# Mutations in a minibinder against YhbY

The target is the ribosome assembly RNA-binding protein YhbY from Electrothrix.

Target sequence: MTTEKESKKNKKPQVNLNGRQNKYLRGLGHHVDPIVYVGKEGISENVVQSVLDALRTRELIKVKLGQNCEVPKKEAAEHLAKDSGAALVQLIGKMVLLYMPNKKLDREQRIVLPK

Starting binder sequence: DEYEFIDYFEEFFDEEFDDFDEIEEEIIRRIEGAGDNSEEREELRRELKEFEEFLERFYEWYEEFMEYLEEQD

All structures and binding outcomes described here are computed rather than measured.

1. All told, the D21→E, Y62→V variant is predicted to bind more weakly than the reference, meaning the best design so far, here the starting binder. In the reference, D21 on helix 1 forms a salt bridge with target K73, and Y62 on helix 2 rests against target H30 and I92. The variant has no reliable placement on the target. Valine may be too short to replace the ring, but the two effects cannot be separated.

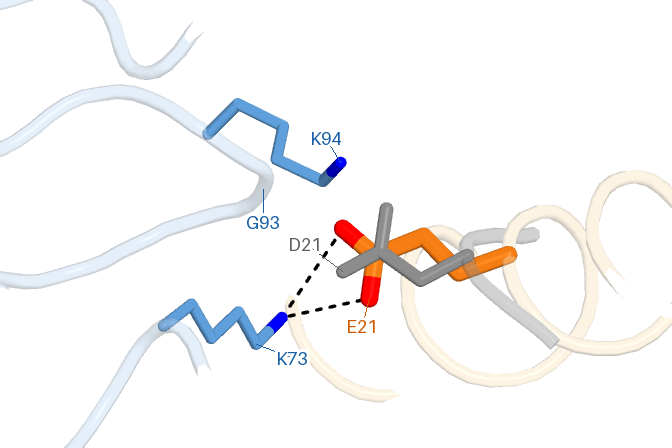
D21→E near target K73, G93 and K94, with the old side chain gray, the new one orange and target residues blue. Each close-up shows one of several predicted models, with close polar atoms joined by dashes; only those that persist from model to model count as bonds in the text.

2. Y3→Q likely disfavors complex formation, according to the prediction. Y3, at the start of binder helix 1, has no consistent contact with the target in the reference, yet the glutamine variant cannot be placed with confidence. The contacts do not explain this loss.

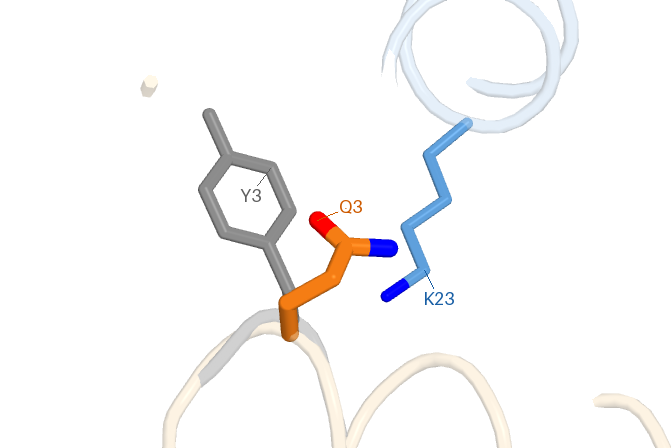
Y3→Q near target K23, with the variant laid onto the reference pose.

3. Once D7→G, E10→V and E70→N are made, the binder is expected to grip the target more loosely than the reference does. On helix 1, D7 forms a salt bridge with target K23 and E10 hydrogen-bonds to target H30, while E70 on helix 2 lies against target G27. No clear binding mode remains. Removing three acids beside a basic target helix may be responsible, and glycine may also loosen the binder's own helix.

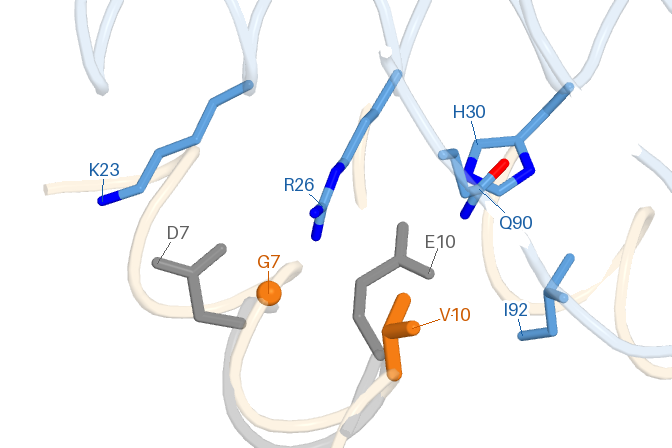
E10→V and D7→G overlaid on the reference pose, with target K23, R26, H30, Q90 and I92.

4. In the presence of D19→A, predicted binding appears diminished. D19 sits on binder helix 1 without a regular partner on the target, and the position of the alanine variant is uncertain. Alanine generally suits a helix, and no lost contact accounts for the result.

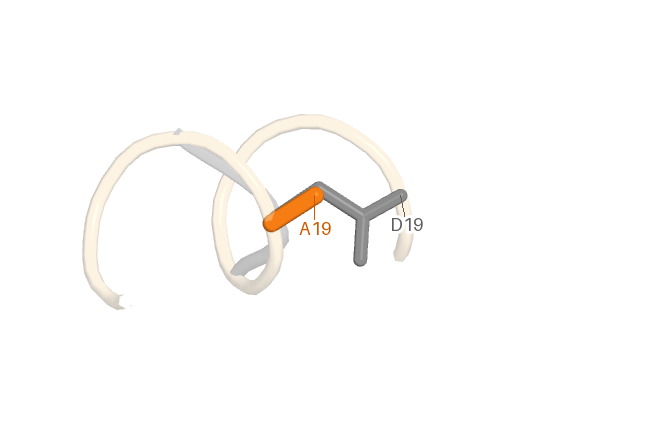
D19→A overlaid on the reference pose, with no target residue close enough to draw.

5. The prediction for E10→P is reduced affinity. The mutation removes the carboxylate that hydrogen-bonds to target H30, and the modelled complex becomes poorly defined. Proline also lacks the backbone amide hydrogen that a helix uses, so distortion of helix 1 may add to the cost.

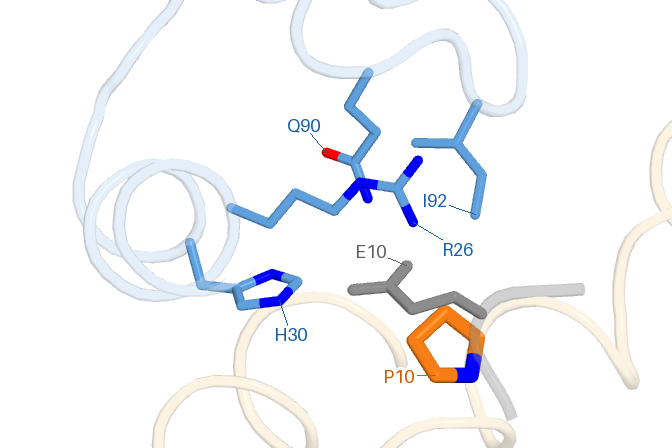
E10→P on the reference pose, beside target R26, H30, Q90 and I92.

6. Taken alone, Y62→L may well make the binder hold less tightly than the reference, as modelled. The tyrosine lies against target H30 and I92, whereas the leucine variant finds no dependable orientation. Together with the earlier valine, this suggests that hydrophobicity is not enough here, and that the flat ring or its hydroxyl matters.

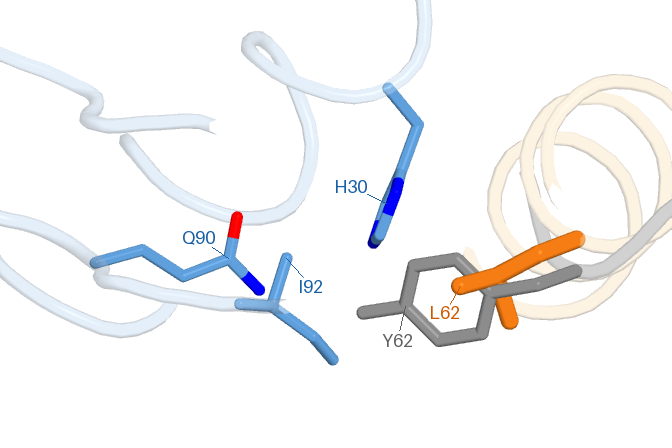
Y62→L on the reference pose, beside target H30, Q90 and I92.

7. Overall, the M66→N, E71→Q variant is computed to bind more weakly. Both positions are late in binder helix 2, where M66 leans on target H30 and E71 has no lasting contact. The variant's placement is unresolved. Exchanging a flexible nonpolar side chain for a short amide beside the histidine is the likelier cause, although neither mutation is tested alone.

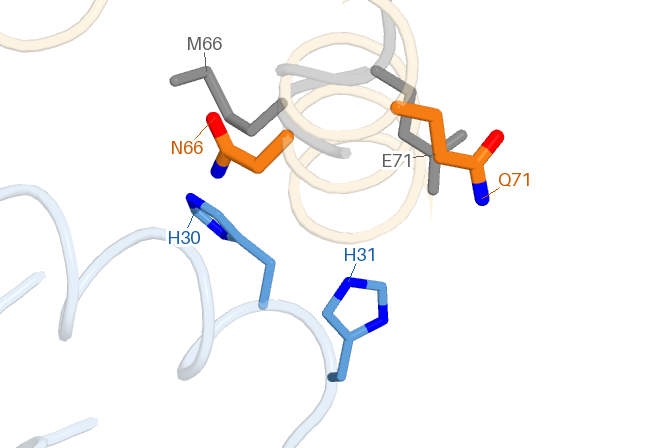
M66→N and E71→Q laid onto the reference pose, near target H30 and H31.

8. Combining D7→N with D21→S likely disfavors formation of the modelled complex. These helix 1 aspartates pair with target K23 and K73, respectively. Neither neutral replacement can form a salt bridge, and no trustworthy arrangement emerges. The result is consistent with the target's lysines preferring acidic partners, without showing which pair matters more.

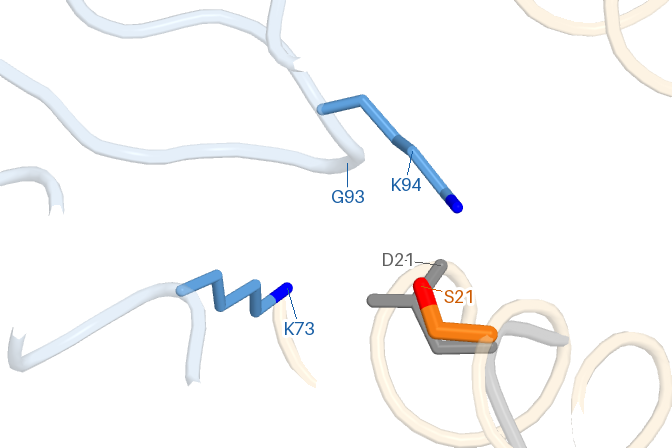
D21→S laid onto the reference pose, near target K73, G93 and K94.

9. Once E67→R is made, the binder is predicted to grip the target far more tightly than the reference does. E67 on helix 2 lies against target H30 and H31. Arginine keeps both contacts and adds a hydrogen bond to the backbone of target H30. Its long side chain can donate to a backbone carbonyl, which glutamate cannot, and this plausibly explains the gain. This variant becomes the reference.

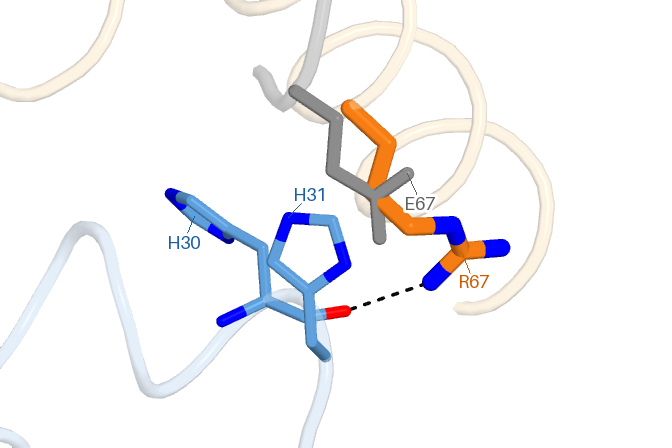
E67→R beside target H30 and H31.

10. With E63→F present, computed binding appears greatly diminished. E63 on helix 2 touches and hydrogen-bonds to target H30 while forming a salt bridge with target K62. Phenylalanine can supply neither polar interaction, and the variant has no well-defined seat on the target. This site seems to need a carboxylate linking the two target residues more than it needs nonpolar bulk.

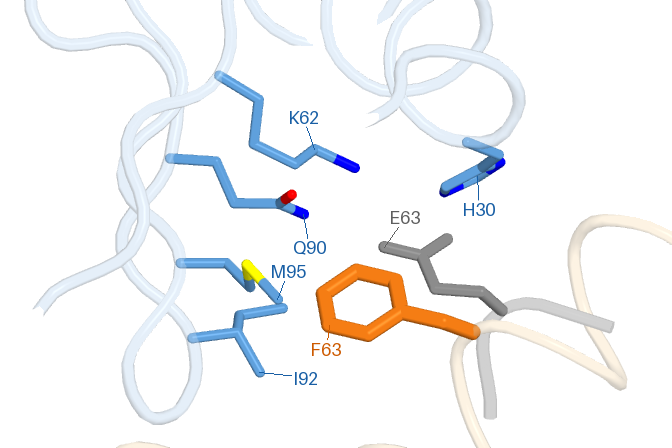
E63→F among target H30, K62, Q90, I92 and M95.

11. Y3→F is predicted to be strongly affinity-reducing. In the current reference, Y3 only grazes target K23, and phenylalanine makes no persistent contact. Elsewhere, a hydrogen bond from binder Y62 to target Q90 disappears. Removing the hydroxyl may subtly change how the binder sits, but the local contacts do not explain so large an effect.

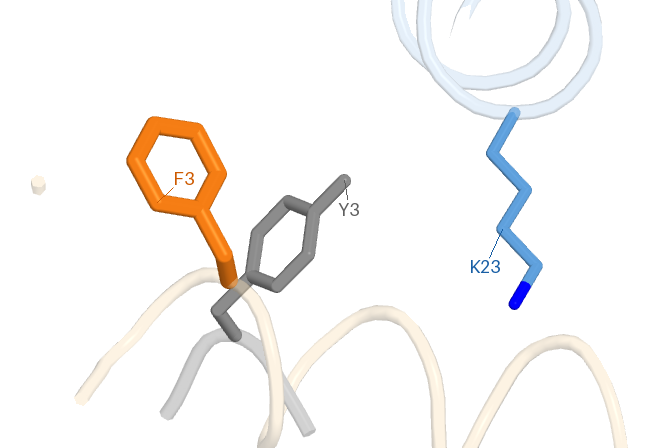
Y3→F beside target K23.

12. Taken as a whole, the E10→I, D14→A, R67→H variant may well bind far less tightly than the reference, by the prediction. In the reference, E10 hydrogen-bonds to target H30, R67 bonds to that residue's backbone, and D14 on helix 1 forms a salt bridge with target R26. The variant cannot be positioned reliably. Two acids are gone and histidine lacks arginine's reach, so any of the three could contribute.

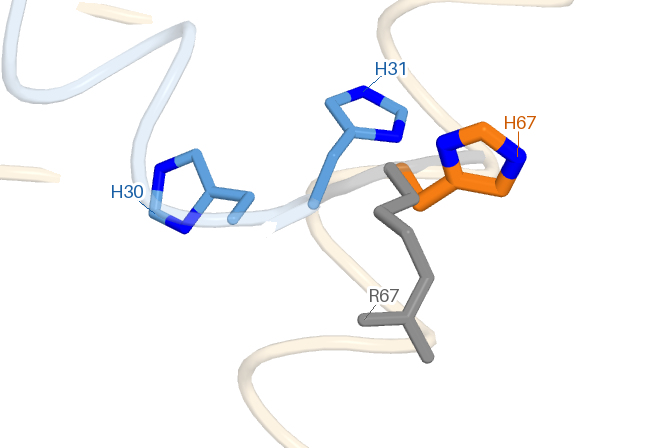
R67→H superimposed on the reference pose, with target H30 and H31.

13. All told, the E10→N, F17→T, D21→Q variant is expected to bind much more weakly. The mutations alter a run of helix 1 contacts: E10 with target H30, F17 with target I92 and G93, and D21 with target K73. No convincing complex results. The amides lack charge and threonine offers much less nonpolar surface than phenylalanine, but their shares of the loss are unknown.

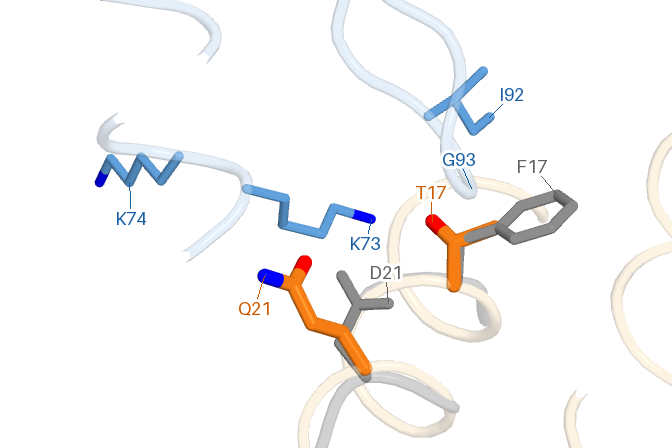
F17→T and D21→Q superimposed on the reference pose, with target K73, K74, I92 and G93.

14. F17→Y likely leaves predicted complex formation about unchanged. Tyrosine covers target I92 and G93 just as phenylalanine does. The shared ring appears to do the work, with the hydroxyl tolerated but gaining no new partner. The reference keeps F17.

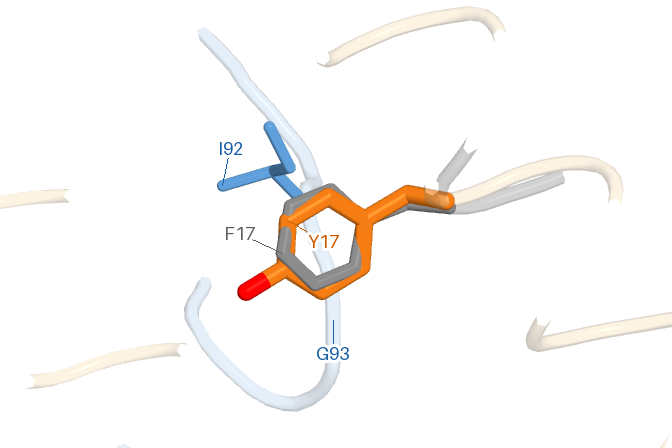
F17→Y beside target I92 and G93.

15. Once D21→V and E70→D are made, the modelled binder grips far more loosely than the reference. D21 pairs with target K73, while binder E70 lies against target G27 and, in this reference, hydrogen-bonds to target H31. The variant's binding geometry is uncertain. Valine removes a charge, and aspartate may fall short of glutamate's contacts, so either could be responsible.

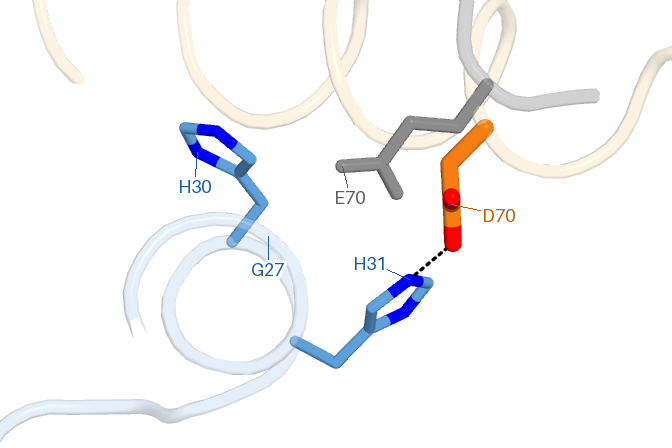
Binder E70→D near target G27, H30 and H31.

16. In the presence of E10→K, D14→S and E63→F, predicted binding appears sharply diminished. The original acids engage target H30, R26 and K62, and without them no credible pose is found. Lysine may also be repelled by this basic patch. However, E63→F already causes a large loss alone, so this variant says little about the other two mutations.

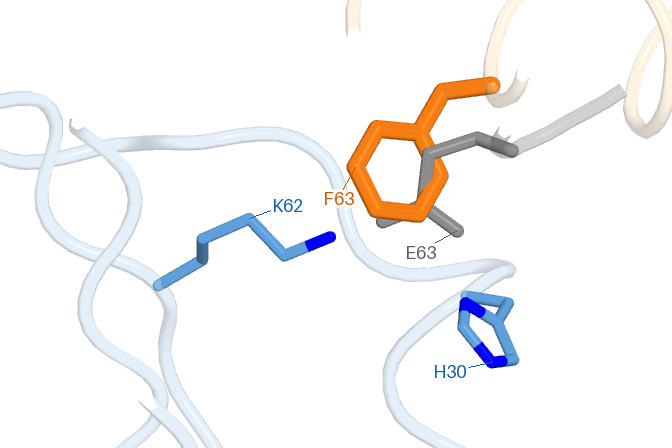
E63→F near target H30 and K62.

17. The prediction for E10→D is a large drop in affinity. Aspartate keeps the charge of the glutamate that hydrogen-bonds to target H30 but is one methylene shorter, and the binder no longer settles into a clear position. Charge alone is therefore probably insufficient. Glutamate's reach, and perhaps its greater preference for helices, seems to matter.

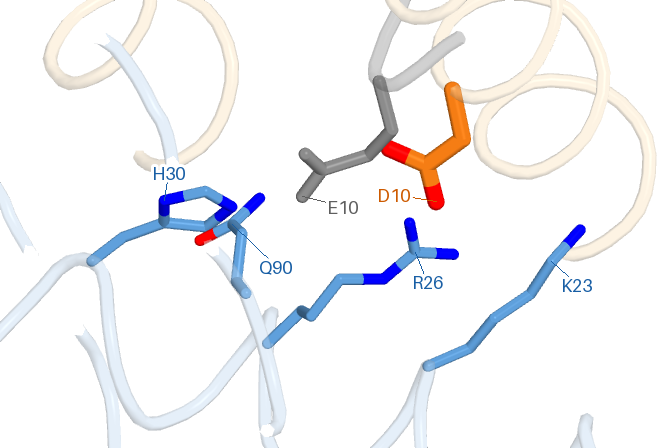
E10→D among target K23, R26, H30 and Q90.

18. Taken together, E32→K and E52→D may well give tighter binding than the reference, as computed. On helix 2, D52 keeps the contact that E52 has with target Q67 and adds a salt bridge with target K94. Position 32 on helix 1 has no stable contact before or after. Elsewhere, binder E24 gains a salt bridge with target K73, and binder E70 loses its contact with target G27. The added charge pairs are a plausible cause, though neither mutation is isolated. Both pass into the reference.

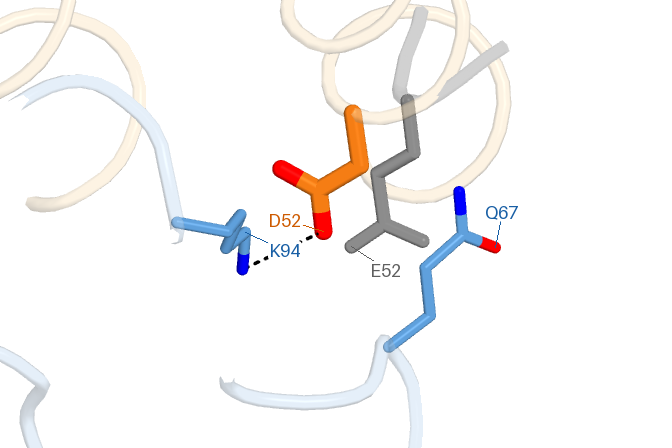
E52→D beside target Q67 and K94.

19. All told, the D14→S, D21→E, E70→Y variant is predicted to bind more strongly, and it becomes the reference. Binder position 14 trades its salt bridge with target R26 for contact with target I92. E21 keeps the bridge to target K73 and lies along K73, G93 and K94. Binder position 70 gives up a hydrogen bond to target H31 and spreads its new ring over target R26, G27 and H30, where glycine probably leaves room. The binder shifts: D7 and E10 now pair with target R26, and E10 touches target I92, while E24 loses its bridges to target K73 and K94 and D52 leaves target Q67. Broader packing may outweigh these losses, but no single mutation can be credited. D14→S and D21→E both appear in earlier losing combinations, so such a loss does not rule out each member.

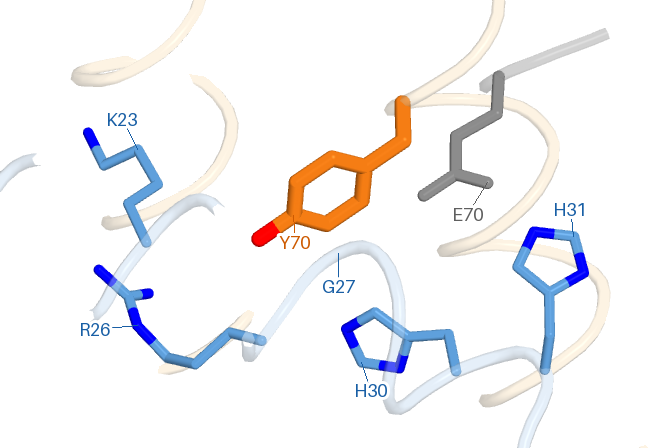
Binder E70→Y among target K23, R26, G27, H30 and H31.

The best design is this last reference, which carries D14→S, D21→E, E32→K, E52→D, E67→R and E70→Y. It is predicted to bind far better than the starting binder, and its interface is modelled with confidence.

Final binder sequence: DEYEFIDYFEEFFSEEFDDFEEIEEEIIRRIKGAGDNSEEREELRRELKEFDEFLERFYEWYEEFMRYLYEQD

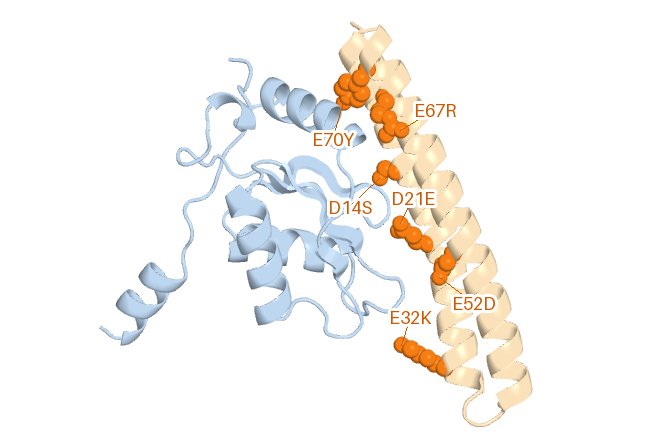
The whole final complex, with the target pale blue, the binder pale orange and side chains that differ from the start as orange spheres.

The predictions favor a binder that surrounds target H30. Binder E10 and E63 hydrogen-bond to it while pairing with target R26 and K62, respectively, and Y62, M66 and Y70 lie against it. Arginine at binder position 67 reaches its backbone, and is the only gain traced to a single mutation. Nearby, the target's nonpolar surface suits aromatic rings: phenylalanine or tyrosine at binder position 17 over target I92 and G93, Y62 against target I92, and Y59, which is never varied, against target M95.

Around this core, the predictions favor complementary charges. Binder D7 meets target R26, D18 and E21 meet target K73, and K32 meets target E70 in the final complex. They disfavor shortening binder E10 or replacing it with proline, putting phenylalanine at 63, and making 62 aliphatic. Variants that remove the charge at 7 or 21 also fare worse, though always alongside other mutations. Binder Y3 and D19 are best kept, since changing either weakens predicted binding despite little or no direct contact.